Designing a minibinder for D,D-heptose 1,7-bisphosphate phosphatase

A leucine projects from a helix on the target, with a glutamate farther along that helix and a strand lying alongside. The target is D,D-heptose 1,7-bisphosphate phosphatase from Hyphomicrobiales, and the binder is a 63-residue miniprotein. All structures and binding effects described here are predicted by computation, and none is measured.

Target sequence: MNSAATEKPAAFLDRDGVINYDDGYIGTRERFRWIPGVVPAIRRLNQAGYLVFIFSNQSGVARGMFSENAVRQLHDWLRGELAKQSARIDDIRYCPHHKDGIVADYIRDCDCRKPKPGMLLDLMRAWPVQRAGSFVVGDKLTDIAAAEAAGLPGYLFSGDDLASFVDRILDEMSQRR

Starting binder: MPEYVNLTKNTTLRVSVDQLAEHIEDKEDFEIVKRFLYKTYPPKEAEKILKEIEKKVKERRKR

Predicted starting complex, target first:
Amino acid sequence: MNSAATEKPAAFLDRDGVINYDDGYIGTRERFRWIPGVVPAIRRLNQAGYLVFIFSNQSGVARGMFSENAVRQLHDWLRGELAKQSARIDDIRYCPHHKDGIVADYIRDCDCRKPKPGMLLDLMRAWPVQRAGSFVVGDKLTDIAAAEAAGLPGYLFSGDDLASFVDRILDEMSQRR
Amino acid sequence: MPEYVNLTKNTTLRVSVDQLAEHIEDKEDFEIVKRFLYKTYPPKEAEKILKEIEKKVKERRKR
Repeated sequence: MNSAATEKPAAFLDRDGVINYDDGYIGTRERFRWIPGVVPAIRRLNQAGYLVFIFSNQSGVARGMFSENAVRQLHDWLRGELAKQSARIDDIRYCPHHKDGIVADYIRDCDCRKPKPGMLLDLMRAWPVQRAGSFVVGDKLTDIAAAEAAGLPGYLFSGDDLASFVDRILDEMSQRR
Repeated sequence: MPEYVNLTKNTTLRVSVDQLAEHIEDKEDFEIVKRFLYKTYPPKEAEKILKEIEKKVKERRKR
């Protein structure tokens, strides 16, 4: 793999509560409602030279509420909708497991379910991520804990406007050099 | 008793104690907050903040 100057800082965004409202076990686009400012937030990150990732716990799979195929279809759809507005998501990870699930193949104490850092570490292995300037945004404390475990700063989003929240983070990051 | 706390190092993006209480959904969340506070504050101060957060969580869950 080439190690040329293609390393970029990354923004790791939770899905439920950051990209879409967390109305509970969102596995279909009919239940998906966009958080305000998602498009301009992602475009701002793209323009600032950031890789943009989504990472989410999707225990609805382990709980039998929807399939992995449904999750992948939803993620393909949301990437397509963002791309129509020139907002690029570079990659997505999700964890379909839960130790207390009901679907046998997904009953598991895995390394990918937040607050464990597995999804973040996997993305950093798969992409040329520059750790300096990289950060995690989540609406749950498990997101912040996963960020800490991956050695990344985590920011707790309250569900207002994601664009203004990302602007504040980028301003802070620029002052750190 | 601070109205705002830090959840990540070297940040000016602080979190209000009220906001933290709203984000605590279960025991795991509470243990995460506890761990962060004891890393950041002296033990007696962390304990005071935790008690206020616990009080606010209970007030939110009144039935």

Each design is made from the template, meaning the best binder so far. Mutations are always in the binder, and residues numbered above 100 belong to the target.

1. Q: Say we engineer L7E/N10R into the binder. Gain, loss, or no real change in binding? A: A large predicted loss. In the template's loop, L7 rests on target L156 and the N10 backbone hydrogen-bonds to target R176. The variant cannot be placed reliably, so the cost of putting a charge beside L156 is only a guess.

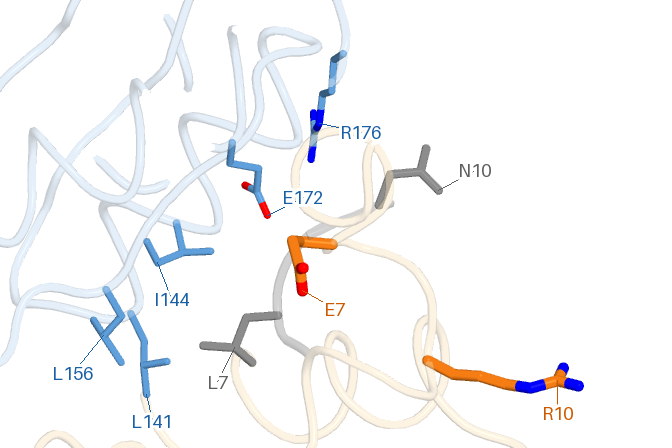
L7E/N10R laid onto the template's pose, with old side chains gray, new ones orange and target residues, including L156 and R176, blue. Dashes in these pictures mark polar contacts in a single prediction; the description keeps to bonds found in a majority of the models.

2. Q: Does the L7A/I24L variant bind the target more tightly than the template? A: No; predicted binding is far weaker. Alanine shortens the side chain that meets target L156, while loop residue I24 only grazes target L141. No dependable pose emerges, but both designs so far replace L7, suggesting that its nonpolar bulk matters.

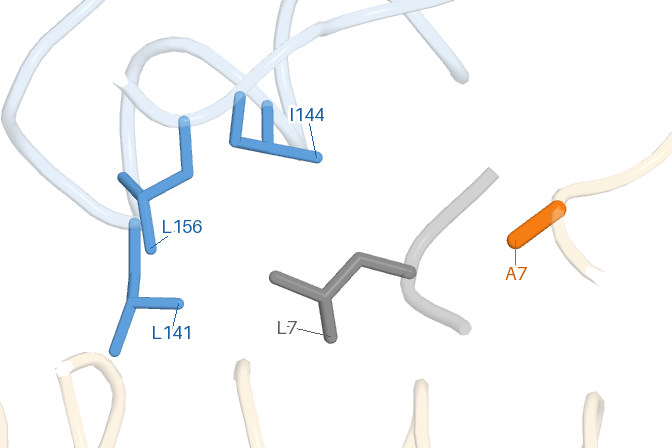
L7A laid onto the template's pose, near target L141, I144 and L156.

3. Q: How does T11M/R35K compare with the template? A: It probably underperforms. Loop residue T11 hydrogen-bonds to target E172, and R35 in helix 2 forms a salt bridge with target E148. Neither replacement keeps a steady contact. The binder shifts, gaining a bond from Q19 to target S158 but losing its backbone bonds to E172 and R176.

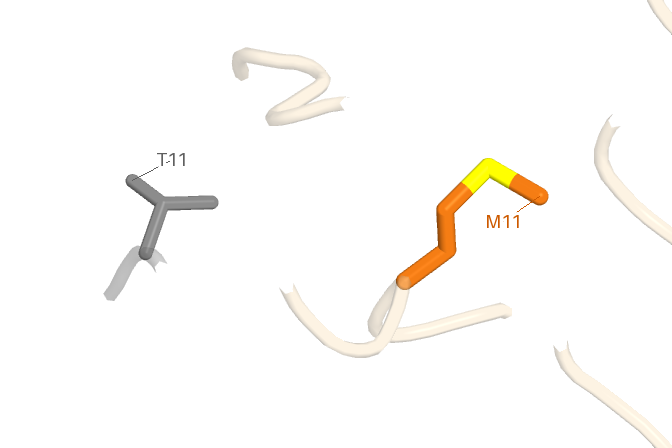
T11M, with the old binder laid onto the new pose and no target residue near enough to draw.

4. Q: Suppose we introduce T11S/L13Q. Gain, loss, or no real change? A: A large predicted gain, and this becomes the template. Where T11 bonds to target E172, S11 bonds to the backbone of G154. L13 lies against target Y155, R168 and I169, whereas Q13 lies against Y155 and L156 and bonds to the L156 backbone. Both polar side chains thus engage the target's strand, a plausible reason for the gain, though their contributions cannot be separated.

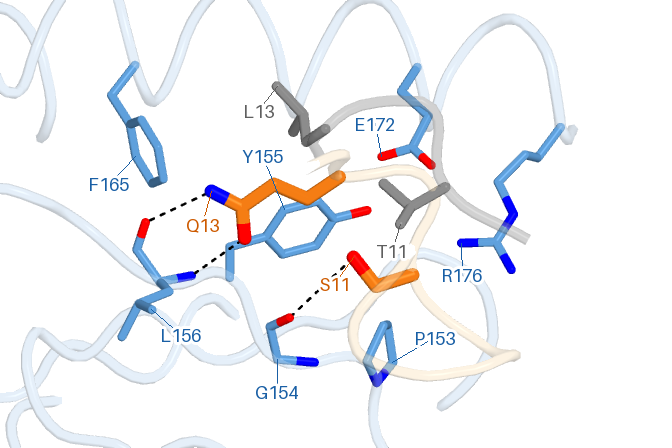
T11S/L13Q with target G154, Y155, L156 and E172.

5. Q: Does T12Y/F36K tighten binding? A: No; it is predicted to weaken it greatly. Y12 trades the threonine's hydrogen bond to target E172 for packing against Y155, E172 and R176. In helix 2, F36 covers target I144, A145 and E148, but K36 only brushes E148. Losing either the bond or the nonpolar cover could be responsible.

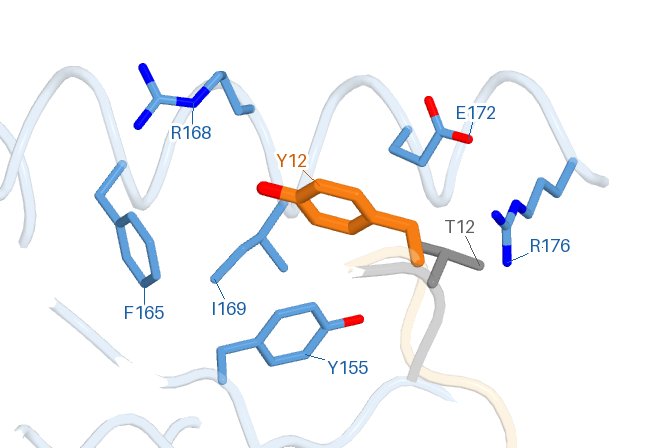
T12Y beside target Y155, E172 and R176.

6. Q: How does N10I/E28H affect the binder? A: It probably falls far short of the template. N10 now bonds to the backbone of target L152 and rests on P153, while I10 holds neither. In helix 2, E28 meets target P115, but H28 merely skims K116. The pose also shifts, perhaps because these anchors are gone.

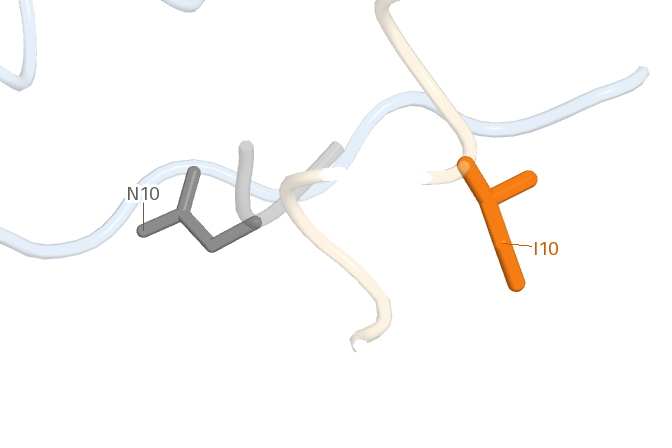
N10I, with the old binder laid onto the new pose and no target residue within drawing range.

7. Q: Say we make N10V/T12K. Gain, loss, or no real change? A: No real change is predicted, and the template stays. V10 keeps target P153 but drops the bond to L152, and K12 gives up the bond to E172. Neither bond seems indispensable, although renewed packing of binder L7 against target L156 may compensate.

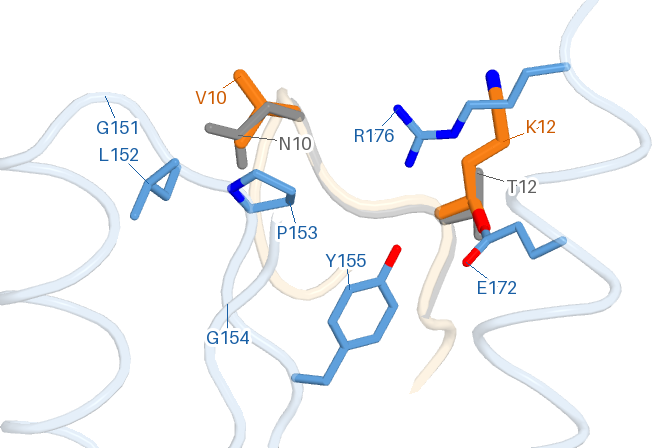
N10V/T12K near target L152, P153, Y155 and E172.

8. Q: Does L7M/I32Y bind more tightly than the template? A: No; modelled binding is much weaker. M7 retains the leucine's contact with target I144 and adds L156. I32, in helix 2, fits against target L141, T142 and A145, whereas Y32 moves toward I144 and bonds to E148. Binder F36 loses its packing there, suggesting that the tyrosine crowds it out.

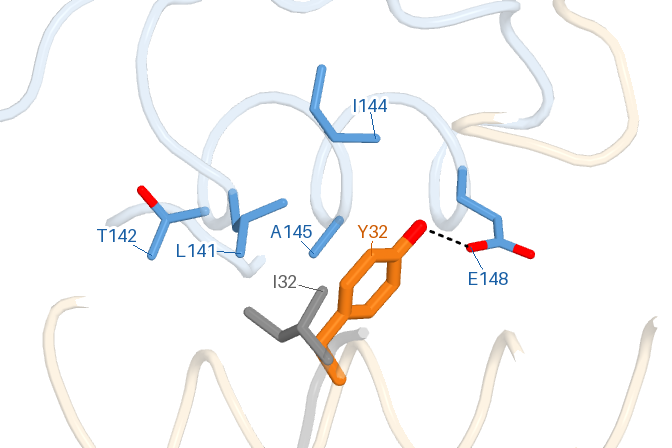
I32Y with target L141, T142, I144, A145 and E148.

9. Q: How does S11F/V33W fare against the template? A: It probably does far worse. Large rings replace the serine bonded to target G154 and the helix 2 valine touching L141. Crowding is plausible, but there is no trustworthy pose to show it.

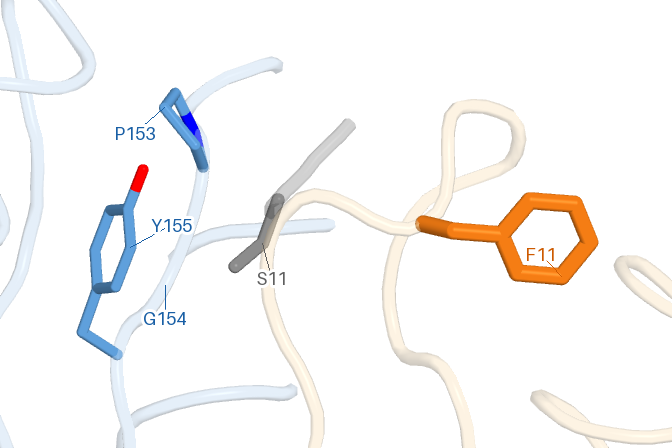
S11F laid onto the template's pose, beside target P153, G154 and Y155.

10. Q: Say we build in T8Y/K39Y. Gain, loss, or no real change? A: A large computed loss. Loop residue T8 hardly reaches target I144, while Y8 lies against E148, L152 and P153. However, Y39 in helix 2 forfeits the lysine's salt bridge to E148, and S11 loses its bond to G154. The added packing apparently cannot repay those polar interactions.

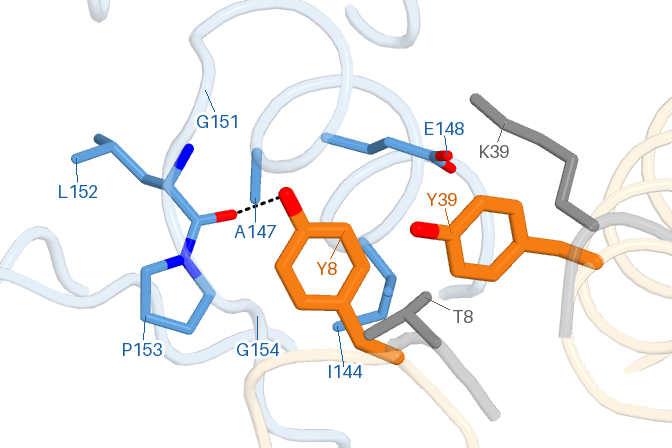
T8Y/K39Y near target I144, E148, L152 and P153.

11. Q: Does H23K/K39R hold the target more tightly? A: No, predicted binding is essentially unchanged, so neither mutation is kept. In helix 1, K23 preserves the histidine's packing against target L141 and L156 and its bond to the D139 backbone, while exchanging a bond to S158 for one to the F157 backbone. R39 remains positive and maintains the E148 salt bridge.

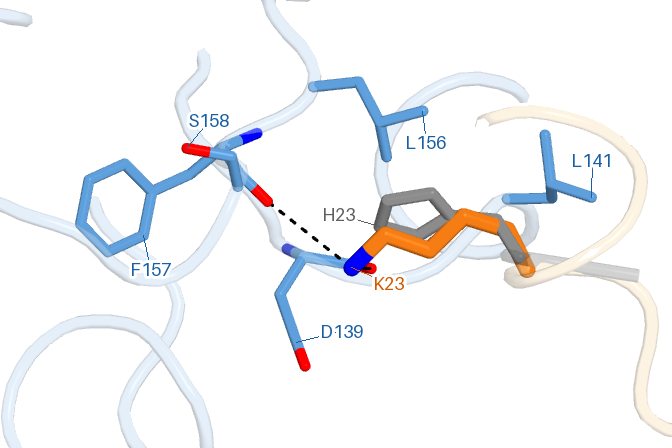
H23K among target D139, L141, L156, F157 and S158.

12. Q: What does Q13I/K39Y do to the binder? A: It probably underperforms by a wide margin. I13 touches target Y155, F165, R168 and I169, but its side chain cannot make the glutamine's hydrogen bond to L156. Y39 again loses the E148 salt bridge, and S11 switches from G154 to E172. Both the strand bonds and the charge pair may be missed.

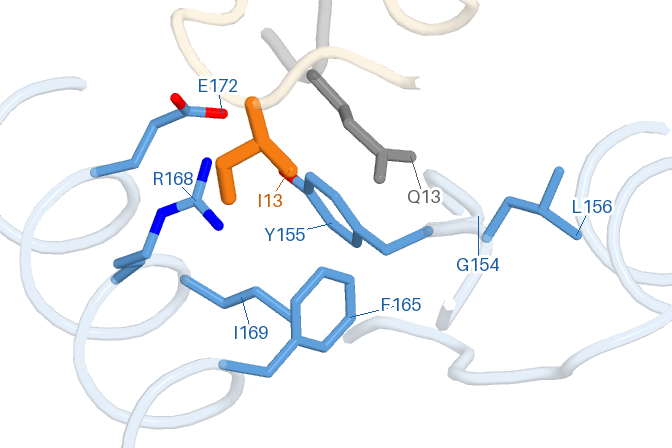
Q13I with target Y155, L156, F165, R168 and I169.

13. Q: Suppose we make Q13Y/K39M. Gain, loss, or no real change? A: A large loss is expected. Y13 still meets target Y155 and bonds to the L156 backbone, but neutral M39 only grazes E148, and S11 again leaves G154 for E172. Keeping the L156 bond alone appears insufficient.

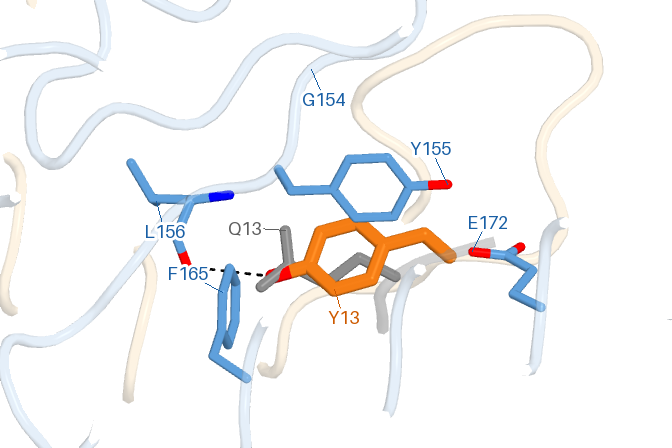
Q13Y beside target G154, Y155, L156 and E172.

14. Q: Is S11H/T12F a tighter binder than the template? A: No; computed binding is far weaker. H11 finds no lasting partner, and F12 leans on target Y155. That ring contact seems a poor exchange for the two hydroxyl-bearing residues and their bonds to G154 and E172.

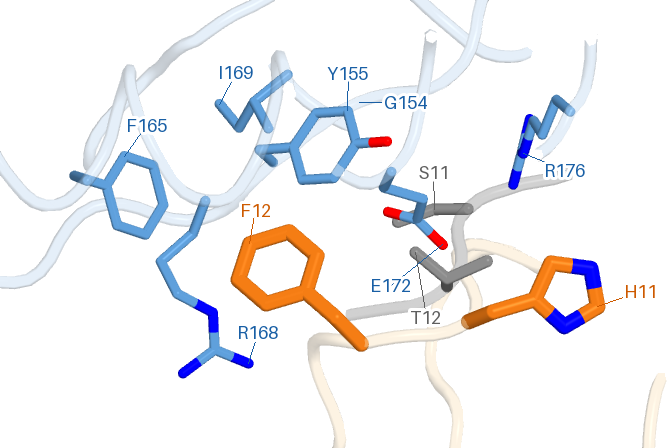
S11H/T12F near target G154, Y155 and E172.

15. Q: How does S11F/D29K compare with the template? A: It probably performs much worse. In helix 2, K29 keeps the aspartate's contact with target L141 and adds T142. F11 loses the G154 bond and scarcely reaches E172, while binder T12 loses its own bond to E172. This fits a preference for a small residue at position 11.

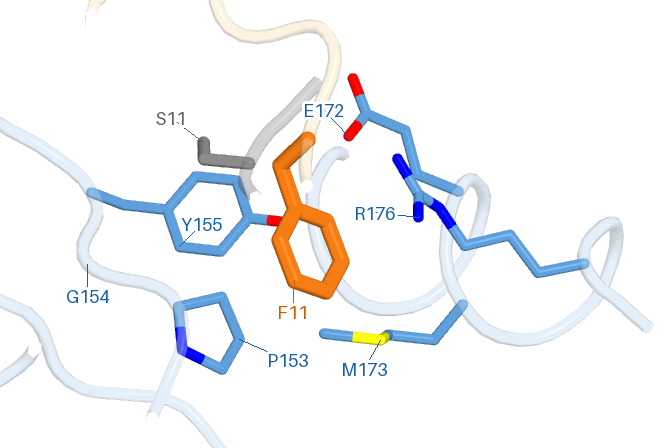
S11F with target G154, Y155, E172 and R176.

16. Q: Say we engineer in E28P/V33Y. Gain, loss, or no real change? A: A predicted loss. P28 gives up target P115, and Y33, despite its size, touches L141 less than valine does. Binder H23 also leaves L141, and the salt bridge from K39 to target E148 breaks. The proline or the bulky ring may disturb how helix 2 sits.

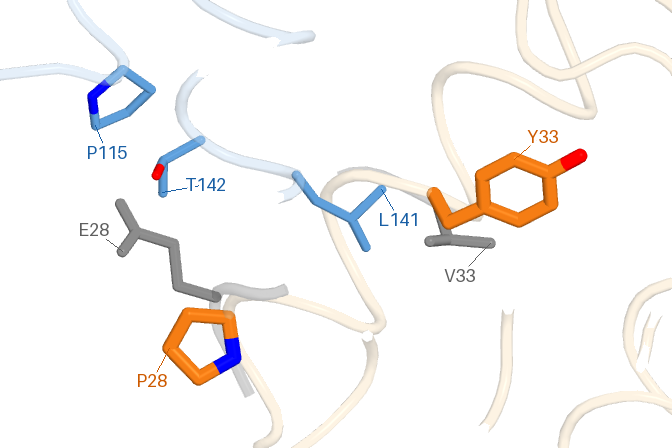
E28P/V33Y near target P115, L141 and T142.

17. Q: Does H23K/F36L bind more tightly than the template? A: Yes, it is predicted to, and it becomes the new template. K23 again bonds to the backbones of target D139 and F157, whose carbonyl oxygens suit a lysine's amino group. L36 keeps the phenylalanine's contacts with I144 and E148 but not A145. Since H23K also appears in the neutral design 11, F36L may contribute, but neither is tested alone and the contacts do not clearly explain the gain.

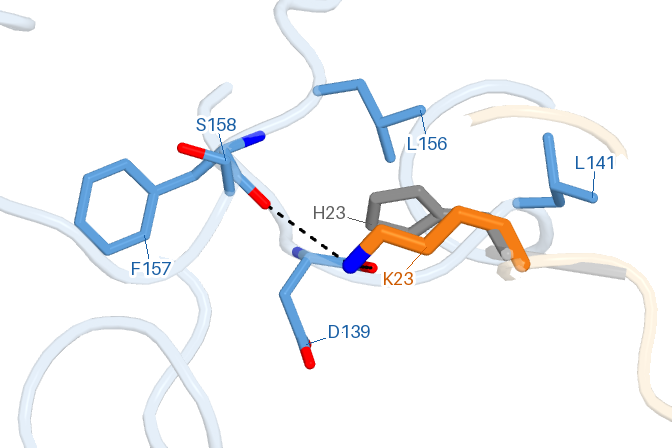
H23K beside target D139, L141, L156, F157 and S158.

18. Q: How does E54G/R61L affect the binder? A: It probably matches the template, which is retained. Both positions lie in helix 3 and have no steady contact with the target before or after mutation, which likely explains the indifference.

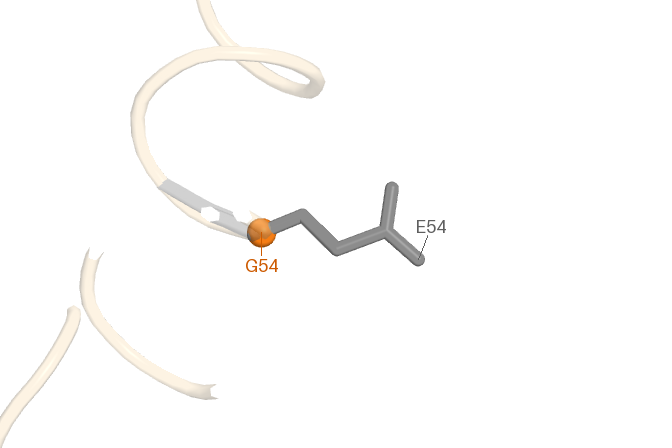
E54G, with no target residue close enough to draw.

The best design overall is design 17, which carries T11S/L13Q/H23K/F36L. Its interface is modelled with confidence, and it is predicted to bind far better than the starting binder.

Final binder: MPEYVNLTKNSTQRVSVDQLAEKIEDKEDFEIVKRLLYKTYPPKEAEKILKEIEKKVKERRKR

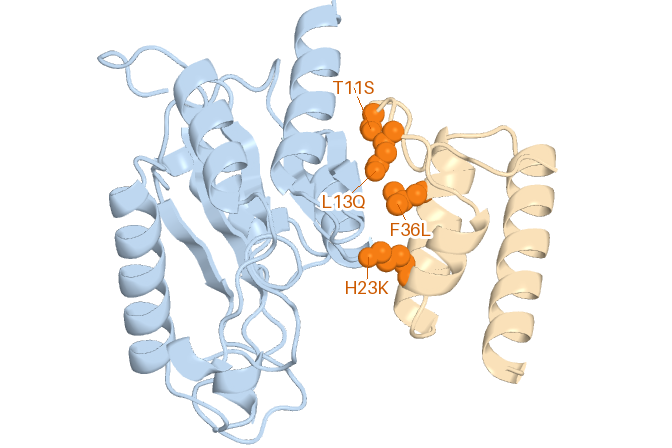
The whole final complex, with the target pale blue, the binder pale orange and the T11S/L13Q/H23K/F36L side chains as orange spheres.

Along the target's strand, the predictions favor polar side chains that can reach its backbone. In the final model, binder Q13 bonds to L156, with N10 bonding to L152 on one side and K23 to F157 and D139 on the other. Small S11 rests against Y155, although its earlier bond to G154 is no longer seen. T12 bonds to E172, but positions 10 and 12 tolerate valine and lysine as a pair.

On the target's helix, the predictions favor moderately sized nonpolar residues: I32 and V33 around L141, and L36 against I144. Position 39 is best kept positive, as lysine or arginine, to pair with E148. With the caution that every design changes two residues at once, the predictions argue against bulk at 11, aromatic rings at 32 or 33, lysine at 36, a neutral residue at 39, and replacing L7.